# Side chains at the interface of a minibinder and a DUF1330 protein

An aspartate stands out in the binding site of this DUF1330 domain-containing protein from Sphingomonadaceae: it places a negative charge on a strand among aromatic and aliphatic neighbours. Variants of an 89-residue minibinder were ranked against this site, each built on the running best and compared with it. All structures, and every gain, loss or tie described here, were computed rather than measured.

Target sequence: MKTMLRAGLMAAALTCAAPLLAQTYPADPGDFTDVSMIKVLPGGDTAYTQFLATEWKKQQEFAKSQGWIKSYKVMSNLYPREGEPDLYLMVTYADMPNAQAAMKQRDAYLAWQKKSLQTLDQESGDRGKFRTLVGSMLWGEVILK

Starting binder: SNSKYRLIFNEDGFEELNKSLNASDEFAPLQEKLHNAGKSDDEVIETLREFIRPFARKIAARLYLVKKAAEFFEAHGKPELAERIRREA

Structure prediction before any mutation:
């Protein structure tokens, strides 16, 4: 009786140990998403949405054609609480460019735009009559195994 | 570097890198340096783990750095270190 109980406990312990030794971390990295957070000012909705539907979308389609991004979307905060943005402008990509690749992408983008960084910065400032830039986030998807 | 930015074509258009992108820019040169320095495998793994440790609560960034380290080891004919960094980091 005692010998059978001790042998059974040892067998059970050996069985429980093997699965834990085979485990790796239970998640993989997914895509990264850059998020621009926008507060739309009173009276600016139509003009800003037109900018998004034309110029912003055109910019994202160019980036996608170059393989720099996978996708983009605009998300509306349906029930914004105090201090929350109205819109999330989301741009998704699979890998982070290093600094050199990022500068090449910037140069290609400016050539395609046929504008200086100063001009693009000034145009962003002009849109301040329609919206405020609340800030930005970088999201990393965690893919559960 | 002074003019690093990631996505000039989003609304923010800002020039600075977030911490995850900065870590990527620093990590690749570190891997090359360790590869060329003749350090033991244990020293290489521990150095990479120390670089990765501050990202413990930034799960996606930590997983990304582990993936890049493993890819580096595989590209340099060291698949056993790739498996090791996946388990130990």
């Amino acid at each position: 009786m005692k010998t059978m109980l001790r042998a059974g406990l040892m067998a059970a312990a050996l069985t429980c140990a093997a699965p834990l030794l085979a485990q790796t971390y239970p998640a993989d990295p997914g895509d990264f998403t850059d998020v621009s957070m926008i507060k739309v000012l009173p009276g600016g909705d139509t003009a800003y949405t037109q900018f998004l539907a034309t110029e912003w979308k055109k910019q994202q389609e160019f980036a996608k054609s170059q393989g720099w991004i996978k996708s983009y979307k605009v998300m509306s905060n349906l029930y914004p609480r105090e201090g929350e943005p109205d819109l999330y402008l989301m741009v998704t990509y699979a890998d982070m460019p290093n600094a050199q690749a990022a500068m090449k992408q910037r140069d290609a983008y400016l050539a395609w735009q046929k504008k200086s960084l100063q001009t693009l910065d000034q145009e962003s400032g002009d849109r301040g009559k329609f919206r405020t830039l609340v800030g930005s986030m970088l999201w990393g998807e965690v893919i559960l195994k | 570097s002074n003019s690093k930015y990631r996505l000039i074509f989003n609304e923010d258009g800002f020039e600075e890198l977030n911490k995850s992108l900065n870590a990527s820019d620093e990590f690749a040169p570190l891997q090359e340096k360790l590869h060329n320095a003749g350090k033991s495998d244990d020293e290489v793994i521990e150095t990479l783990r120390e670089f990765i440790r501050p990202f413990a609560r930034k799960i996606a960034a930590r997983l990304y750095l582990v993936k890049k380290a493993a890819e580096f080891f595989e590209a340099h004919g060291k698949p056993e270190l790739a498996e090791r960094i996946r388990r130990e980091a």

That aspartate is target D34. In the starting model, the binder's N-terminal loop lay across it, helix 1 met target M96 and A99, and helix 3 lay against target Y25, P29 and G140.

## The N-terminal loop and helix 3

In round 1, L7V made predicted binding weaker. In the binder's loop, L7 had rested against target D34, V91 and Y93, whereas the valine variant could not be placed reliably. A shorter, beta-branched side chain may reach this surface poorly.

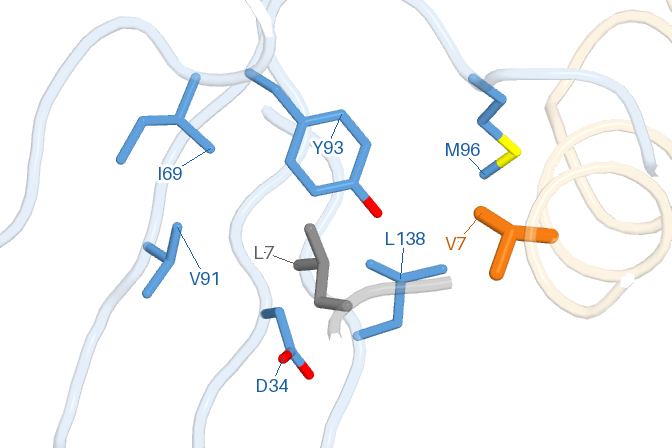
L7V laid onto the earlier pose, with the old side chain gray, the new one orange and target residues, including D34, V91 and Y93, blue. Only one of the repeated predictions is pictured each time, with dashes for its possible hydrogen bonds; some don't hold up in repeat predictions, and the text doesn't count them.

K67R, in helix 3, left computed binding about level in round 2 and was not kept. Both long, positive side chains lay against target P29, apparently doing the same job.

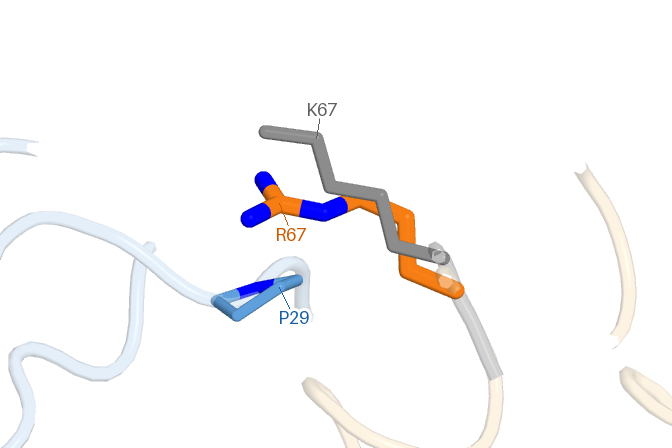
K67R beside target P29.

Round 3 tried F14G in the loop, and computed binding went up. The phenylalanine had no stable target partner, and glycine only grazed target D34. Elsewhere, binder Y5 gained contact with target M103, binder I8 reached target L110, and binder R6 formed a salt bridge to target D121, although binder D25 left target N98. Glycine's flexibility probably let the loop settle better. This variant became the running best.

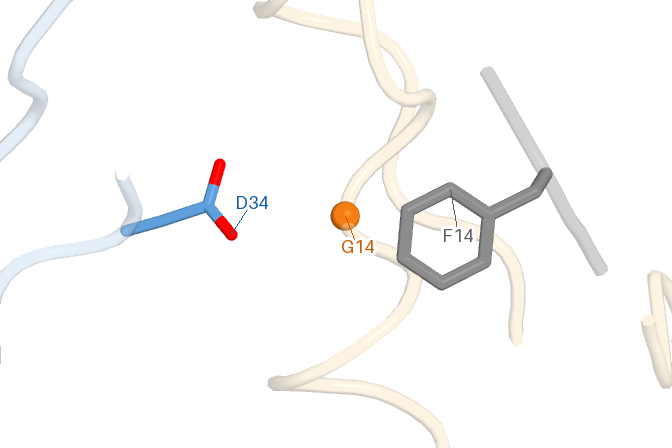
F14G near target D34, with the old binder laid onto the new pose.

The helix 3 substitution L63R underperformed in silico in round 4. Leucine had spanned target Y25, A27, D28 and P29. Arginine retained only the tyrosine, and the binder's loop lost some packing too. This patch seems to suit a compact hydrophobic group, despite its aspartate.

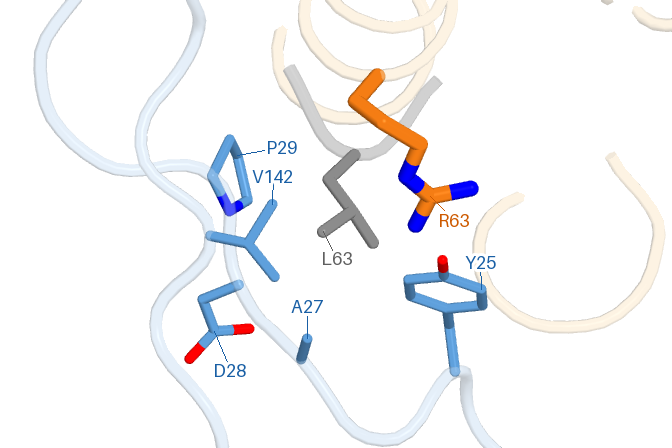
L63R with target Y25, A27, D28 and P29.

## Polar contacts and the periphery

Round 5 paired D12N/D25I, with little change in predicted binding. In the loop, binder D12 had sat near the like charge of target D34. Asparagine hydrogen-bonded to that residue, kept the bonds to target S36, and added others to target S136 and the V35 backbone. In helix 1, isoleucine still touched target A99 but gave up the hydrogen bond to its backbone. A richer network thus brought no net benefit in this pairing, which was set aside.

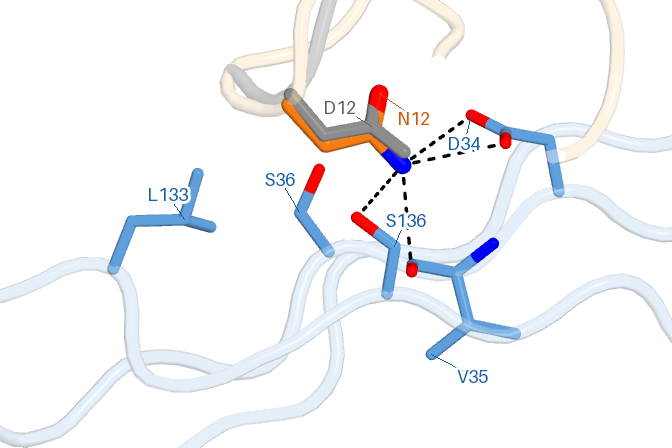
D12N among target D34, V35, S36 and S136.

N10W produced a poorer predicted binder in round 6. The loop's asparagine had hydrogen-bonded to target D34, S36, W56 and the L89 backbone. Tryptophan lay against target A63 and I69 instead, and neighbouring binder F9 lost its backbone bond to target Q60. The large ring probably could not fit the polar niche that the amide had occupied.

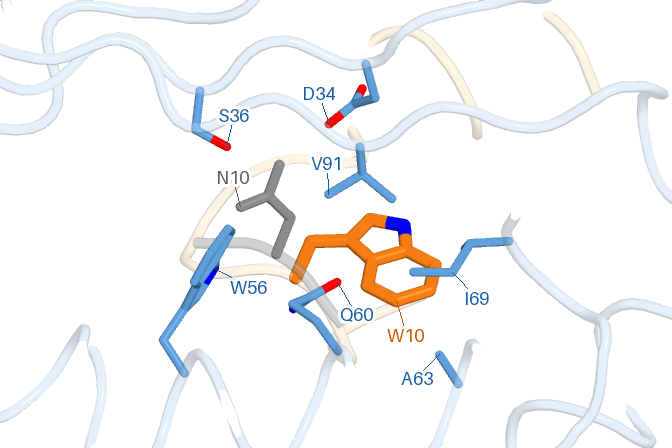
N10W with target D34, S36, W56, A63 and I69.

With R86F, in round 7, computed binding went down. This helix 4 arginine had only brushed target Y25, and phenylalanine found no lasting partner. Such sparse contacts do not explain the decline.

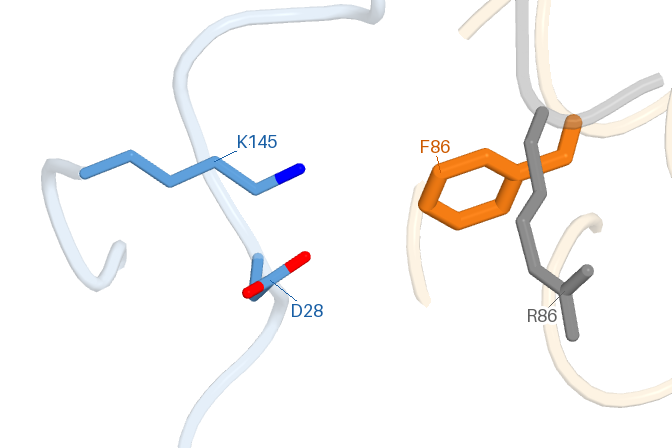
R86F with target D28 and K145.

## The surface around target G140, and the loop's flank

Predicted binding was weaker for A60V in round 8. On helix 3, alanine had sat against target G140. Valine also reached target F32, but binder I59 shifted from target V142 to Y25, and binder R62 lost its hydrogen bond to that tyrosine. The extra bulk may have nudged the helix out of place.

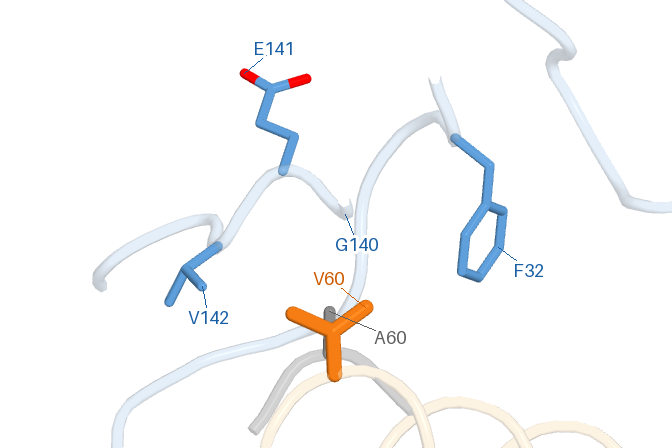
A60V facing target F32, G140 and V142.

In round 9, R6K made no appreciable difference in silico and was not retained. The loop's arginine had formed a salt bridge with target D121, while lysine merely skimmed target R106. That bridge therefore appeared dispensable.

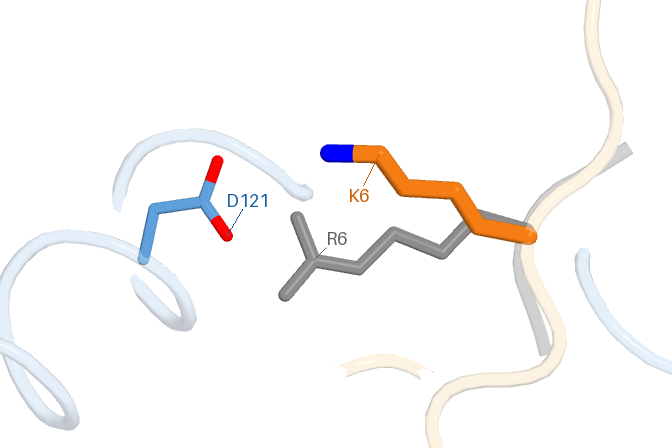
R6K near target D121.

L7F, in round 10, was about as good a predicted binder as the running best, which stayed in place. Leucine by now touched target Y93 and A102, and phenylalanine kept both while adding target P97. Alongside the earlier valine result, this suggests that the position tolerates a larger hydrophobic group more readily than a shorter one.

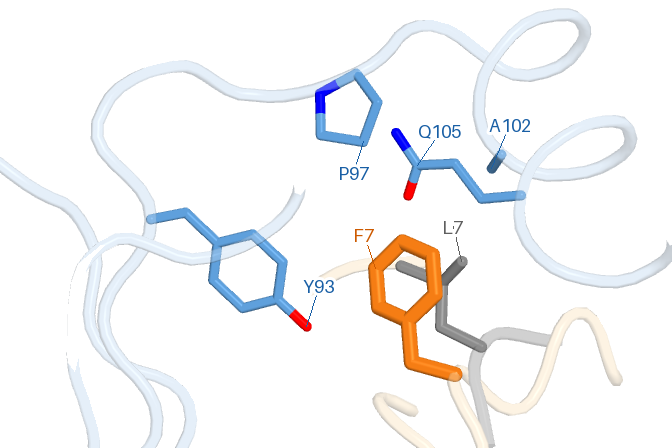
L7F against target Y93, P97 and A102.

Round 11 introduced A60W, and computed binding fell sharply. Alanine's close approach to target G140 gave way to a complex with no dependable arrangement. A glycine lets an opposing helix come very near, which likely leaves no room for an indole ring.

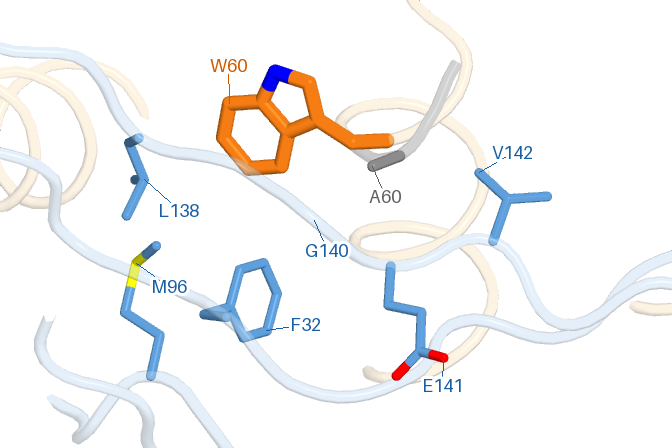
A60W with target F32, M96, L138 and G140.

A60T underperformed in silico in round 12. Like valine, threonine touched target F32 as well as G140, but here binder L63 lost target A27. Every replacement tried for this alanine was larger and fared worse, pointing to size more than polarity as the constraint.

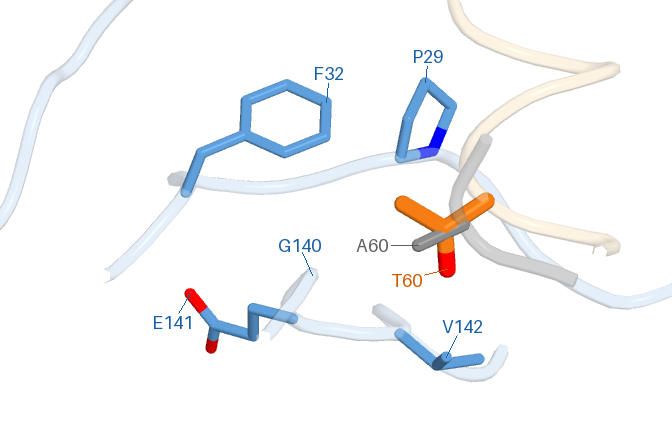
A60T beside target F32 and G140.

## Where the loop meets helix 1

Round 13 combined K4E/E16P, and predicted binding held roughly steady. In the loop, binder K4 had made a backbone hydrogen bond to target R106; in helix 1, binder E16 had lain along target S136, M137 and L138. Neither replacement kept a stable contact. New packing elsewhere, including binder L7 on target V91 and binder F9 on target I69, may have compensated. The pair was not carried forward.

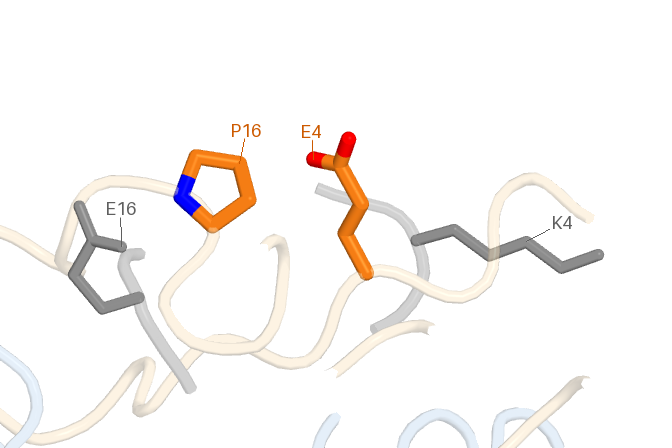
K4E/E16P with the old binder laid onto the new pose and no target residue near enough to draw.

E15Q/R62V tied with the running best in silico in round 14 and was also left behind. In helix 1, glutamate had grazed target D34 and S136, and glutamine grazed only the serine. In helix 3, valine lost arginine's hydrogen bond and packing with target Y25, which seemed inessential in this combination.

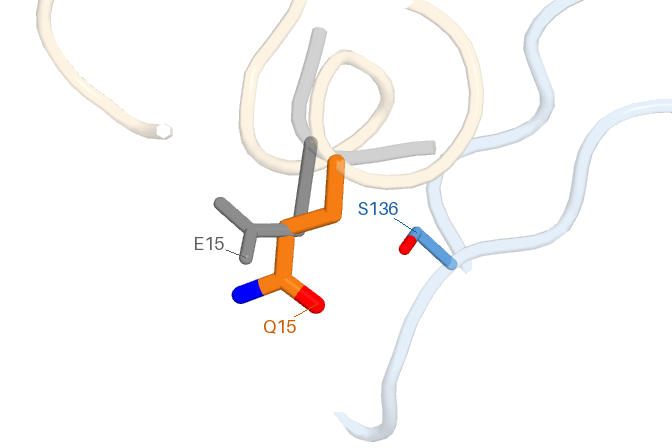
E15Q near target S136.

In round 15, D12G/D25I gave a better predicted binder. Glycine removed the negative charge near target D34 and traded aspartate's bonds to target S36 for light contact with target S36, L133, G135 and S136. Binder G14 gained a backbone hydrogen bond to target D34, although binder N10 lost its bond to target S36. Isoleucine again rested on target A99 without aspartate's hydrogen bond.

Both substitutions entered the running best. Since round 5 also contained D25I, the comparison favors glycine over asparagine at position 12, perhaps because it lets the loop bend more freely. The effect of D25I alone remained unknown.

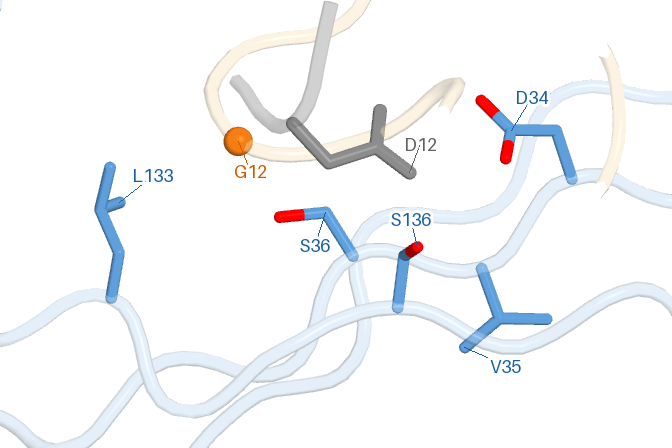
D12G with target D34, S36, L133 and S136.

Computed binding dropped with E11Y in round 16. The loop's glutamate had formed salt bridges with target R127 and R131 and hydrogen-bonded to target Y48. Tyrosine moved to target W68, I69 and Y109 as the pose shifted, and binder I8 and F9 lost packing. The carboxylate probably anchored the loop in a way that a neutral ring could not.

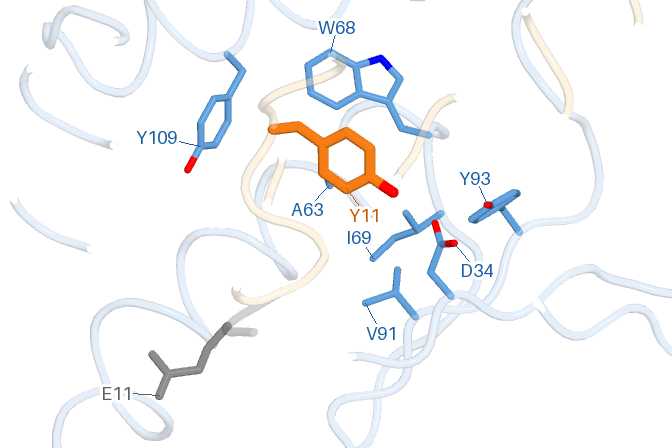
E11Y with target W68, I69 and Y109, the old binder laid onto the new pose.

## The helices facing target M96 and Y25

L17R/Y64A made predicted binding far weaker in round 17. Binder L17, in helix 1, had nestled against target Y93, M96 and L138. Binder Y64, in helix 3, had covered target F32, D95 and M96, hydrogen-bonding to the aspartate and to the methionine's backbone. The variant had no trustworthy pose. Burying a charge or removing the ring could each be costly, but their effects could not be separated.

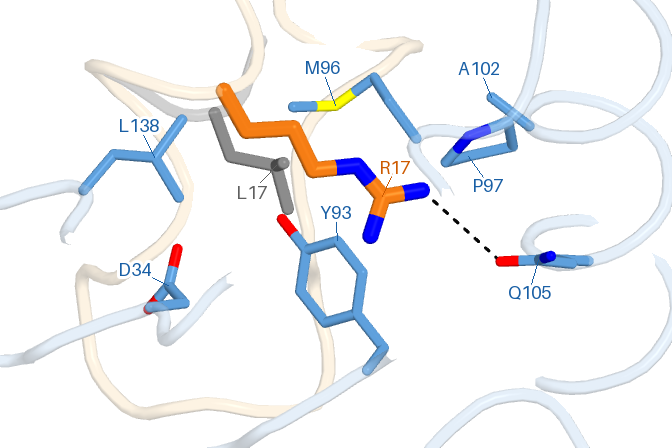
L17R among target Y93, M96 and L138.

Round 18 tested T47A/R62D, a much poorer predicted binder. Binder T47, in helix 2, had no persistent target contact, and binder R62 by then only brushed target Y25, yet the variant could not be positioned with confidence. These contacts do not account for so large a loss, and neither substitution was tested alone.

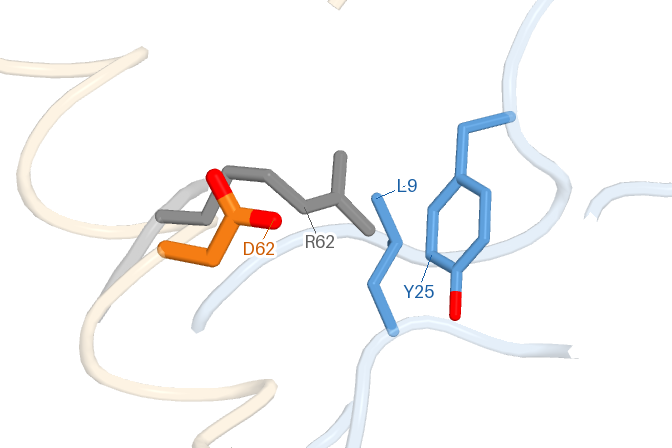
R62D with target L9 and Y25.

S20F outperformed the running best in silico by a wide margin in round 19 and was kept. The helix 1 serine had scarcely reached target M96 and L138, whereas phenylalanine packed against both and against target F32. Binder I25, Y64 and A89 also gained contact with target N98, P29 and Y25, respectively. The ring likely filled a hydrophobic hollow that serine had left open.

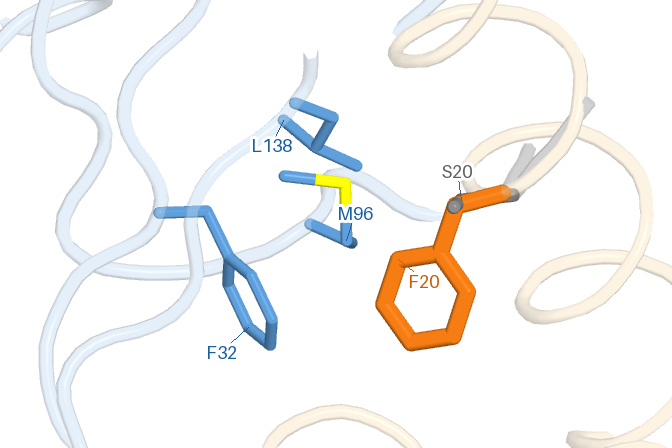
S20F against target F32, M96 and L138.

## The interface as a whole

The best design overall carried D12G/F14G/S20F/D25I. Its predicted binding was far stronger than that of the start, and its interface was modelled with confidence.

Final binder: SNSKYRLIFNEGGGEELNKFLNASIEFAPLQEKLHNAGKSDDEVIETLREFIRPFARKIAARLYLVKKAAEFFEAHGKPELAERIRREA

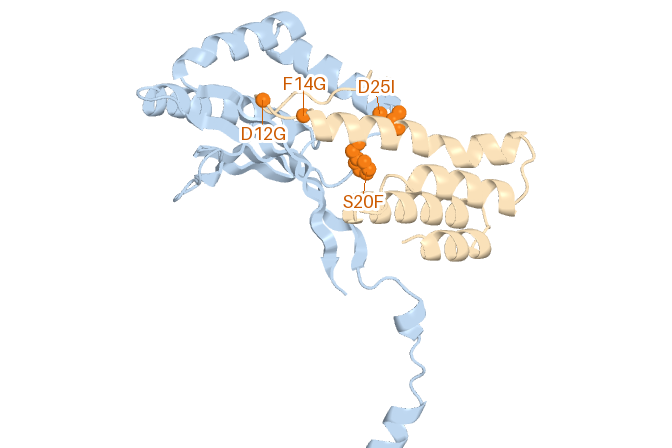
The final complex, with the target pale blue, the binder pale orange and the side chains that differ from the start as orange spheres.

In the binder's loop, the predictions favor a small amide at position 10 for target D34 and W56, and a carboxylate at 11 for target R127 and R131. Leucine or phenylalanine suits position 7, beside the hydrophobic contacts of binder I8 and F9, which were never varied. Glycine is favored at 14, and at 12 in the company of I25.

On the helices, they favor an aromatic ring at binder position 20 against target F32, M96 and L138, a side chain as small as alanine at 60, and leucine at 63. Binder L17 and Y64 appear worth preserving, though they were only changed together.

The predictions argue against shortening position 7, putting large rings at 10 or 11, adding bulk at 60 or placing arginine at 63. For less clear reasons, they also disfavor R86F and the T47A/R62D pair.